# Swapping side chains on a nanobody against a short-chain dehydrogenase

The target is a short-chain dehydrogenase from Pseudomonadota.

Target sequence, possibly a single domain: MSDILNGKVVVVTGASSGIGRAIALRAAEHGARAVIVSDVTETPREGGEPAAEVIRALGVPALFVKADVSKRTENDALVAAACSR

Starting nanobody, numbered sequentially rather than by an antibody scheme: QVQLVESGGGVVQAGGSLRLSCAASGSLDNVNSMAWYRQAPGNVRRLVAAIRRSNGGTNYEDSVRGRFTISRDNAENTVSLQMNSLKPEDTAIYYCNVIRLSPSGIGPDKSWGQGTQVTVSS

Predicted structure:
């Protein structure tokens, strides 16, 4: 498996459920240095473990950041959190 | 398909050290990471430490950071957990774990060892 994201901090919005959750897990699989899981809630709609917990178990740092991306101030805070990584 | 055998558990006094080892056999071709979890009485099983197979990246639960070290051998068939400065709250059954992500991205597939008891007395 290629680590094409090696060294990158990846921010995924809508990442607690559905396609966003799958993308966040795949980012960790492809060598992300860290993954920021952003959503309005941490709990996946389909059940199972929160994405950040799975990503941490893959040996990749992960942080859940609650954010409503329809709001500019929350988007700015999300970008700041990713940059601090 | 993967068999996991833990060893190294036991009874130790607070402040002491233990080293857990997990030998994996069978096919590891699709394994993304190896990890240690622990389960204290009456609690859910929780991640302690993980190591990524592809690049050796690690992640630790905050309560063990700086005290526990996960490591792997060069062949990546054995993962170890060095546990220093042990506290009574570290008492738990420790489980070795391998994690696979399916190509579809649906939930992790996990394989578990039988567990090894660690007891830290004060």

All structures and binding effects here, however plausible, are computed predictions rather than measurements.

## Arg52Tyr, Gly57Tyr and Gly105Met

This candidate likely binds far more loosely than the starting design, our initial reference. The binder's Arg52, in CDR2, forms a salt bridge with target Asp3 and hydrogen bonds to the backbone of target Ala28 and Glu29. Gly57 in CDR2 and Gly105 in CDR3 only graze the target. The candidate has no reliable pose, so lost charge and added bulk are only possible explanations.

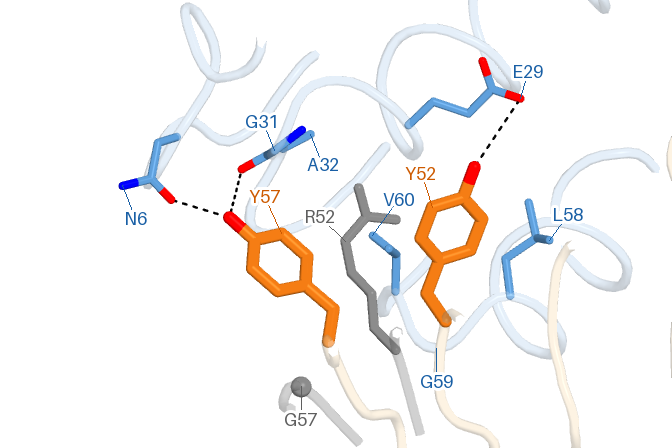
Arg52Tyr and Gly57Tyr, with old side chains in gray, new ones in orange, and target residues including Glu29, Leu58 and Gly59 in blue. In every panel, a dashed line is a polar contact in that particular model; the text goes by what most predictions agree on, which may be fewer bonds.

## Arg52Gln, Gly57Leu and Gly107Val

With these swaps, the target should find the binder about as good a partner as the reference. Gln52 gives up the salt bridge but hydrogen bonds to the backbone of target Ala28 and Leu58. Leu57 only brushes the surface, and Val107 in CDR3 finds no lasting contact. The charge at position 52 seems dispensable in this combination, and the reference stays.

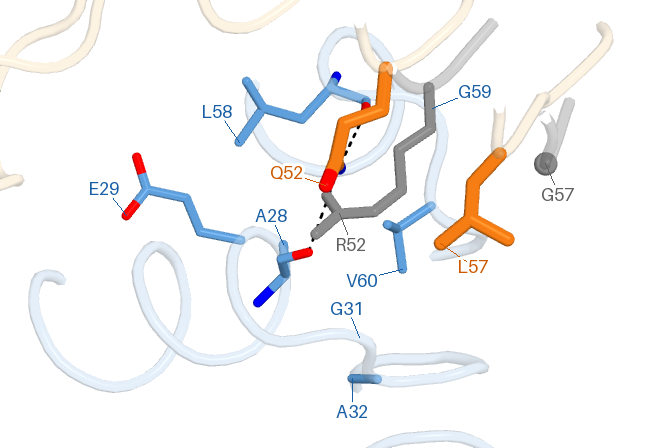
Arg52Gln and Gly57Leu beside target Ala28, Glu29, Leu58 and Gly59.

## Ile99Tyr

The binder with Ile99Tyr should bind less avidly than the reference. Ile99, in CDR3, rests against Ala57 and Leu58 on a target helix. Tyrosine's larger, polar-tipped ring may fit this nonpolar patch poorly, though there is no dependable pose to confirm it.

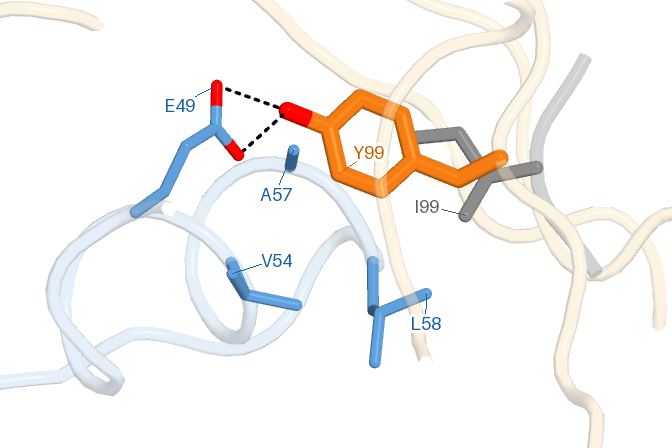
Ile99Tyr with target Glu49, Val54, Ala57 and Leu58.

## Ala50Met and Asn59Lys

Under these CDR2 swaps, predicted affinity falls far below the reference. The binder's Ala50 sits against target Ala57, while Asn59 hydrogen bonds to the backbone of target Arg56. Longer side chains could disrupt this close approach, but the candidate cannot be placed with confidence, and neither swap is tested alone.

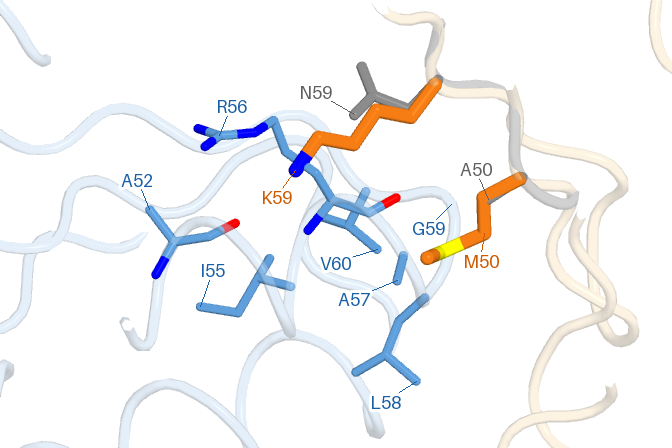
Asn59Lys and Ala50Met, laid onto the earlier pose, near target Arg56, Ala57 and Gly59.

## Gly105Phe and Lys110Arg

Predicted binding after these CDR3 swaps is better than that of the reference. Where Gly105 skims target Ala22 and Leu25, Phe105 settles against Leu25, taking over that contact from the binder's Leu101. Arg110 keeps lysine's salt bridge with target Glu49. Covering nonpolar helix surface with a ring is a plausible gain, although either swap could contribute. Both carry forward into the new reference.

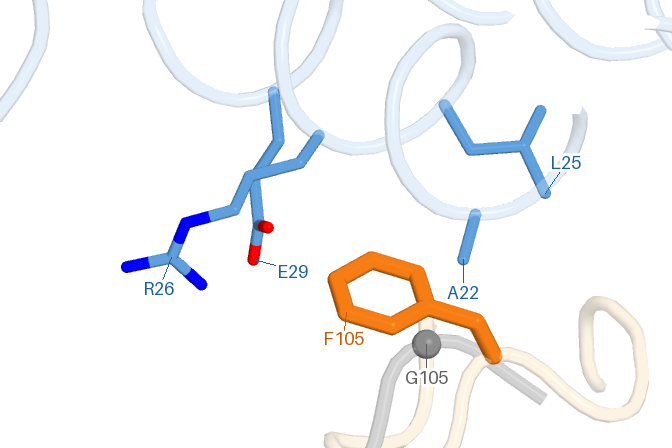
Gly105Phe with target Ala22, Leu25, Arg26 and Glu29.

## Ala50Gly, Pro108Ile and Arg110Ser

This combination is likely a much looser binder than the reference. Ile108 in CDR3 keeps proline's contact with target Val54 and adds Leu25. However, Gly50 lacks the methyl group that meets target Ala57, and Ser110 loses the salt bridge to target Glu49. Hydrogen bonds from the binder's Ser54 and Asn59 also disappear. Together, these losses seem to outweigh the extra packing.

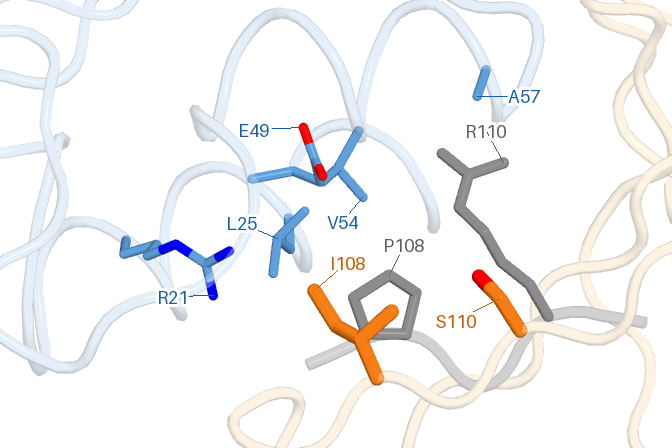
Pro108Ile and Arg110Ser near target Leu25, Glu49 and Val54.

## Arg53Thr, Ile99Leu and Pro108Ala

Once these swaps go in, the target is expected to find the binder a tighter partner than the reference. Position 53 in CDR2 has no stable contact before or after. Leu99 covers target Ala57 and Leu58 as isoleucine does, and Ala108 eases away from target Val54.

Elsewhere, the binder's Asn32 gains a hydrogen bond to target Glu29, Phe105 meets that same residue, and Ile106 reaches target Gly18. Arg52 loses its bonds to target Asp3 and Glu29. The loops may be settling differently, but no single swap can take the credit. This candidate becomes the reference.

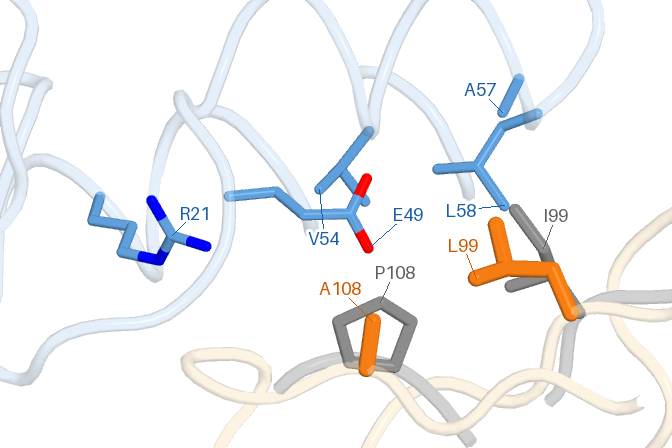
Ile99Leu and Pro108Ala with target Val54, Ala57 and Leu58.

## Ser33Gly and Leu99Val

The binder with this pair should bind about as avidly as the reference. Gly33 in CDR1 loses serine's hydrogen bond to the backbone of target Ala57, while Val99 still covers target Ala57 and Leu58. New packing elsewhere, including the binder's Ala108 against target Val54, may compensate. Neither swap is kept.

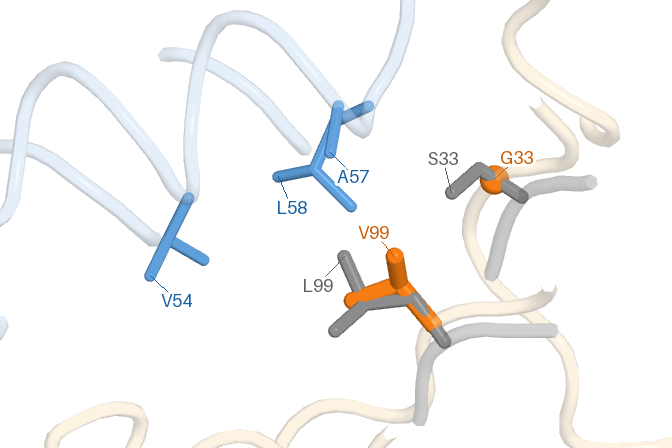
Leu99Val and Ser33Gly beside target Val54, Ala57 and Leu58.

## Arg52Ile, Asn55Thr and Ile106Phe

Under these swaps, computed affinity drops steeply from the reference. Ile52 lies against target Glu29 and Leu58, which arginine now only skims, and Thr55 in CDR2 remains peripheral. Phe106 in CDR3 preserves isoleucine's contacts with target Gly18, Glu46 and Arg21. The contacts do not explain so large a drop.

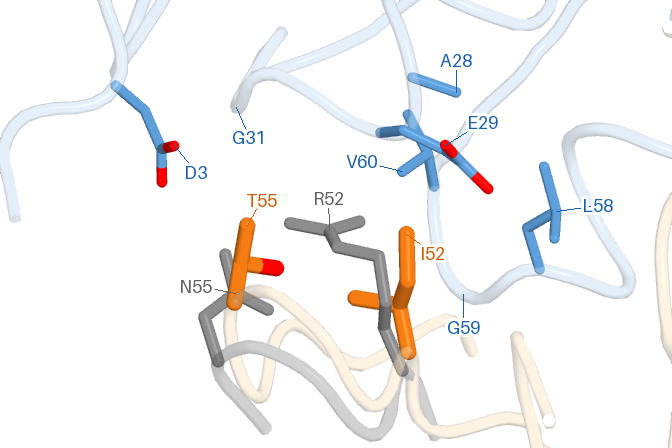
Arg52Ile and Asn55Thr near target Asp3, Glu29, Gly31 and Leu58.

## Arg110Leu

Predicted binding after Arg110Leu is far worse than that of the reference. Arg110 lies along target Glu49 and pairs with its negative charge, whereas leucine makes no lasting contact. Because this swap comes alone, it is good evidence that the salt bridge matters.

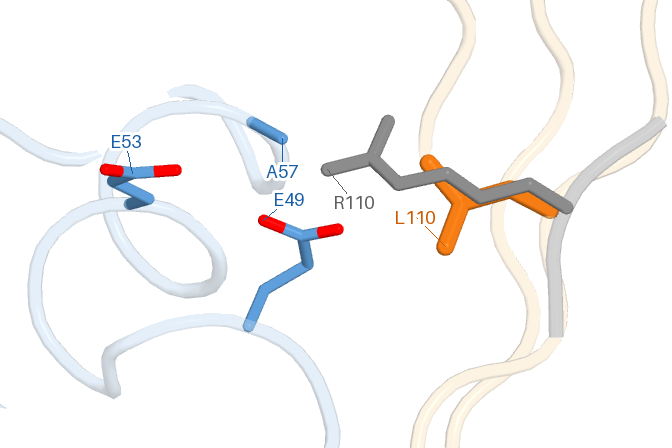
Arg110Leu with target Glu49, Glu53 and Ala57.

## Arg110Pro

The Arg110Pro candidate is likely looser than the reference. Proline also loses touch with target Glu49, again suggesting a need for positive charge here. The contacts do not reveal why it costs less than leucine.

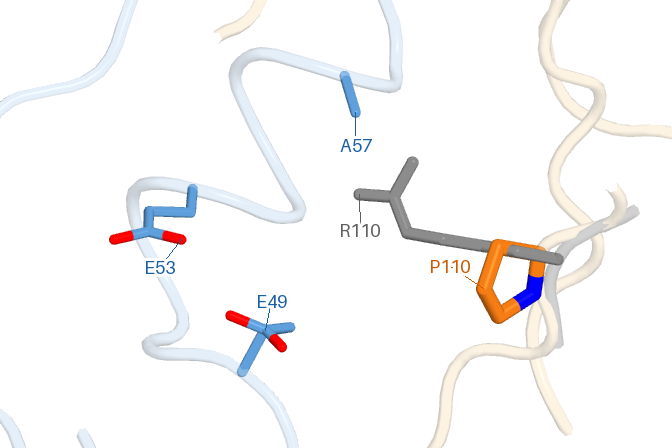
Arg110Pro with target Glu49, Glu53 and Ala57.

## Leu101His and Phe105Ile

With these CDR3 swaps, the target should find the binder a far looser partner than the reference. His101 trades packing against target Leu58 for a hydrogen bond to target Glu29, while the binder's Asn32 loses its own bond there. Phe105 spans target Ala22, Leu25, Arg26 and Glu29, but Ile105 moves to target Gly18 and Glu46, taking over from Ile106. The loop appears to slip, giving up the helix face that the ring covers.

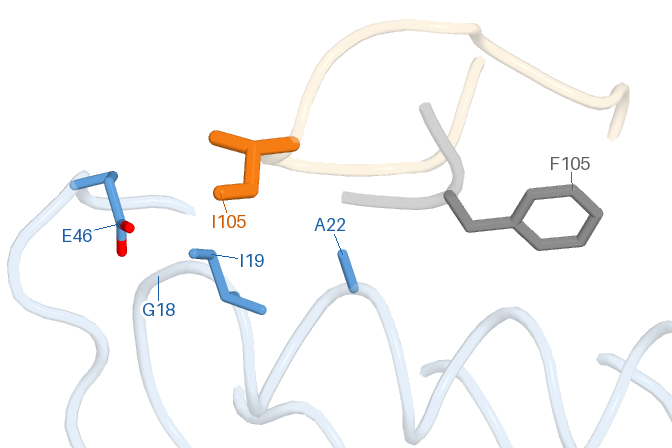
Phe105Ile, with the old binder laid onto the new pose, near target Gly18, Ala22 and Glu46.

## Arg52Ala, Asn59Leu and Leu101Thr

The binder with these swaps should bind much less avidly than the reference. Arg52 makes only glancing contacts, but Asn59 hydrogen bonds to the backbone of target Arg56, and Leu101 leans on target Leu58. Leucine lacks asparagine's polar amide, and threonine offers less nonpolar surface than leucine. Either could matter, but without a trustworthy pose this remains conjecture.

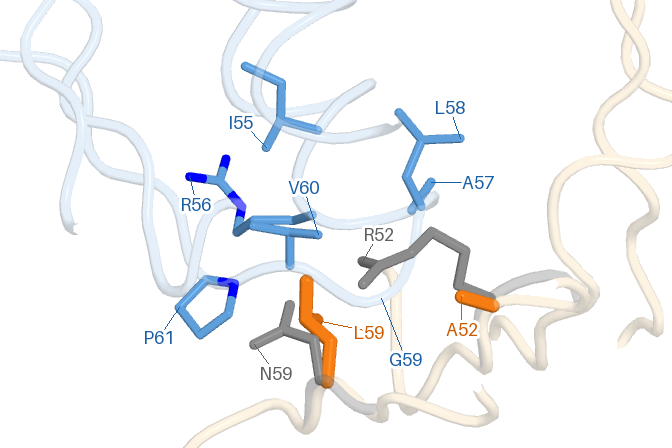
Asn59Leu and Arg52Ala, laid onto the earlier pose, with target Arg56, Leu58, Gly59 and Val60.

## Asp29Ser and Ile106Thr

Under this pair, modelled affinity stays about level with the reference. The binder's position 29, in CDR1, has no steady contact either way. Thr106 exchanges packing against target Gly18 and Glu46 for Ala22, and its backbone still hydrogen bonds to target Arg21. That bond needs no particular side chain, which may explain the tolerance. The reference is unchanged.

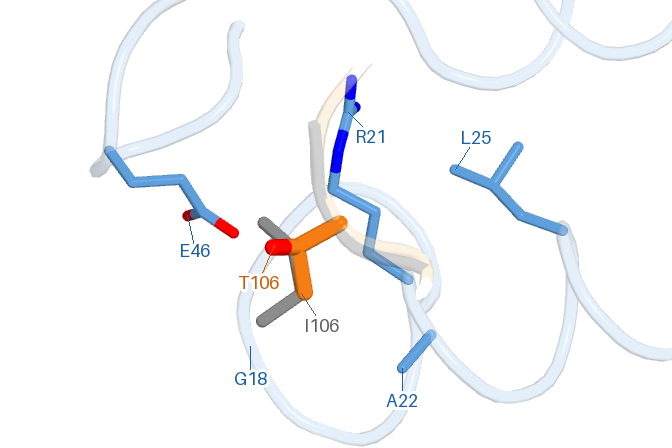
Ile106Thr with target Gly18, Arg21, Ala22 and Glu46.

## Phe105Gly and Arg110Ser

Binding after these swaps is predicted to be worse than that of the reference. Gly105 merely brushes the helix that phenylalanine covers, and Ser110 drops the salt bridge to target Glu49. Both losses plausibly hurt, though their shares cannot be separated.

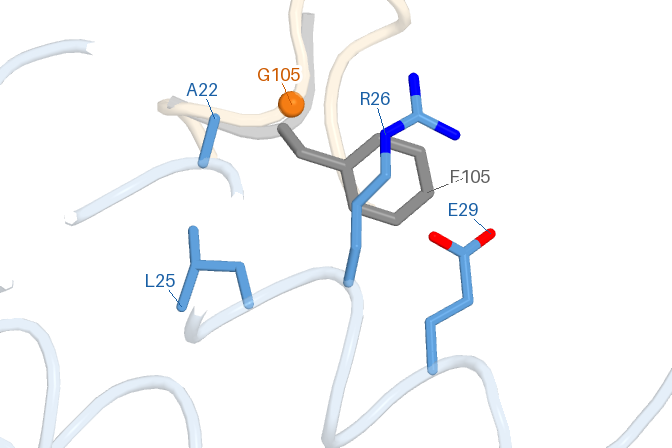
Phe105Gly with target Ala22, Leu25, Arg26 and Glu29.

## Asn55Asp

The Asn55Asp candidate is likely tighter than the reference. Asn55 grazes target Asp3, whereas Asp55 grazes target Gly31. The binder's Asn59 shifts its packing from target Arg56 toward Pro61, and Ala108 closes against target Val54. The new charge may nudge CDR2 away from Asp3, but such light contacts do not clearly explain the gain. The swap is kept.

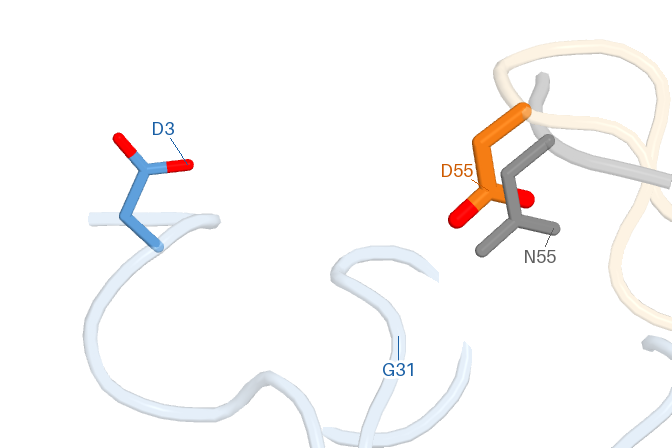
Asn55Asp with target Asp3 and Gly31.

## The resulting design

The best design carries Arg53Thr, Asn55Asp, Ile99Leu, Gly105Phe, Pro108Ala and Lys110Arg. It has a confidently modelled interface and is predicted to bind far better than the starting nanobody.

Its sequence: QVQLVESGGGVVQAGGSLRLSCAASGSLDNVNSMAWYRQAPGNVRRLVAAIRTSDGGTNYEDSVRGRFTISRDNAENTVSLQMNSLKPEDTAIYYCNVLRLSPSFIGADRSWGQGTQVTVSS

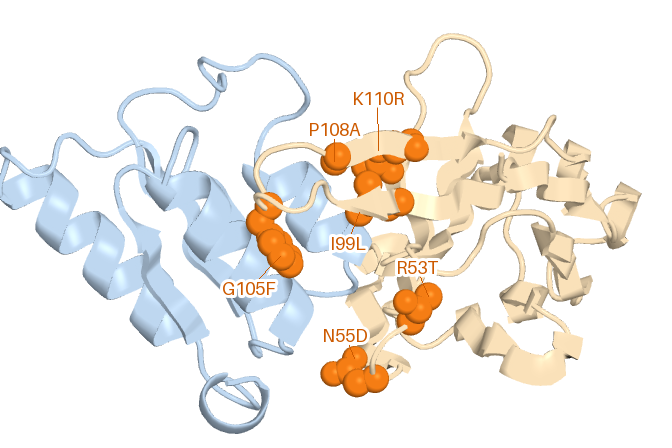
The whole final complex, with the target in pale blue, the binder in pale orange, and side chains that differ from the start as orange spheres.

## What this target wants from a binder

The predictions favor a CDR3 that combines positive charge with nonpolar packing. The clearest case is binder position 110, where arginine pairs with target Glu49. Phenylalanine at 105 covers the target helix from Ala22 to Glu29, although it is never tested alone. Aliphatic side chains at 99 and 101 suit the patch formed by target Ala57 and Leu58, and the backbone at 106 holds target Arg21.

Around these, the favored design keeps a small alanine at 50 and polar residues that supply hydrogen bonds: Asn32 to target Glu29, and Ser33, Arg52 and Asn59 to the target backbone. Aspartate is preferred over asparagine at 55.

The predictions argue against uncharged residues at 110 and tyrosine at 99. More tentatively, since the evidence comes from combined swaps, they also discourage removing the ring at 105, resizing Ala50, replacing Asn59 or making position 101 polar.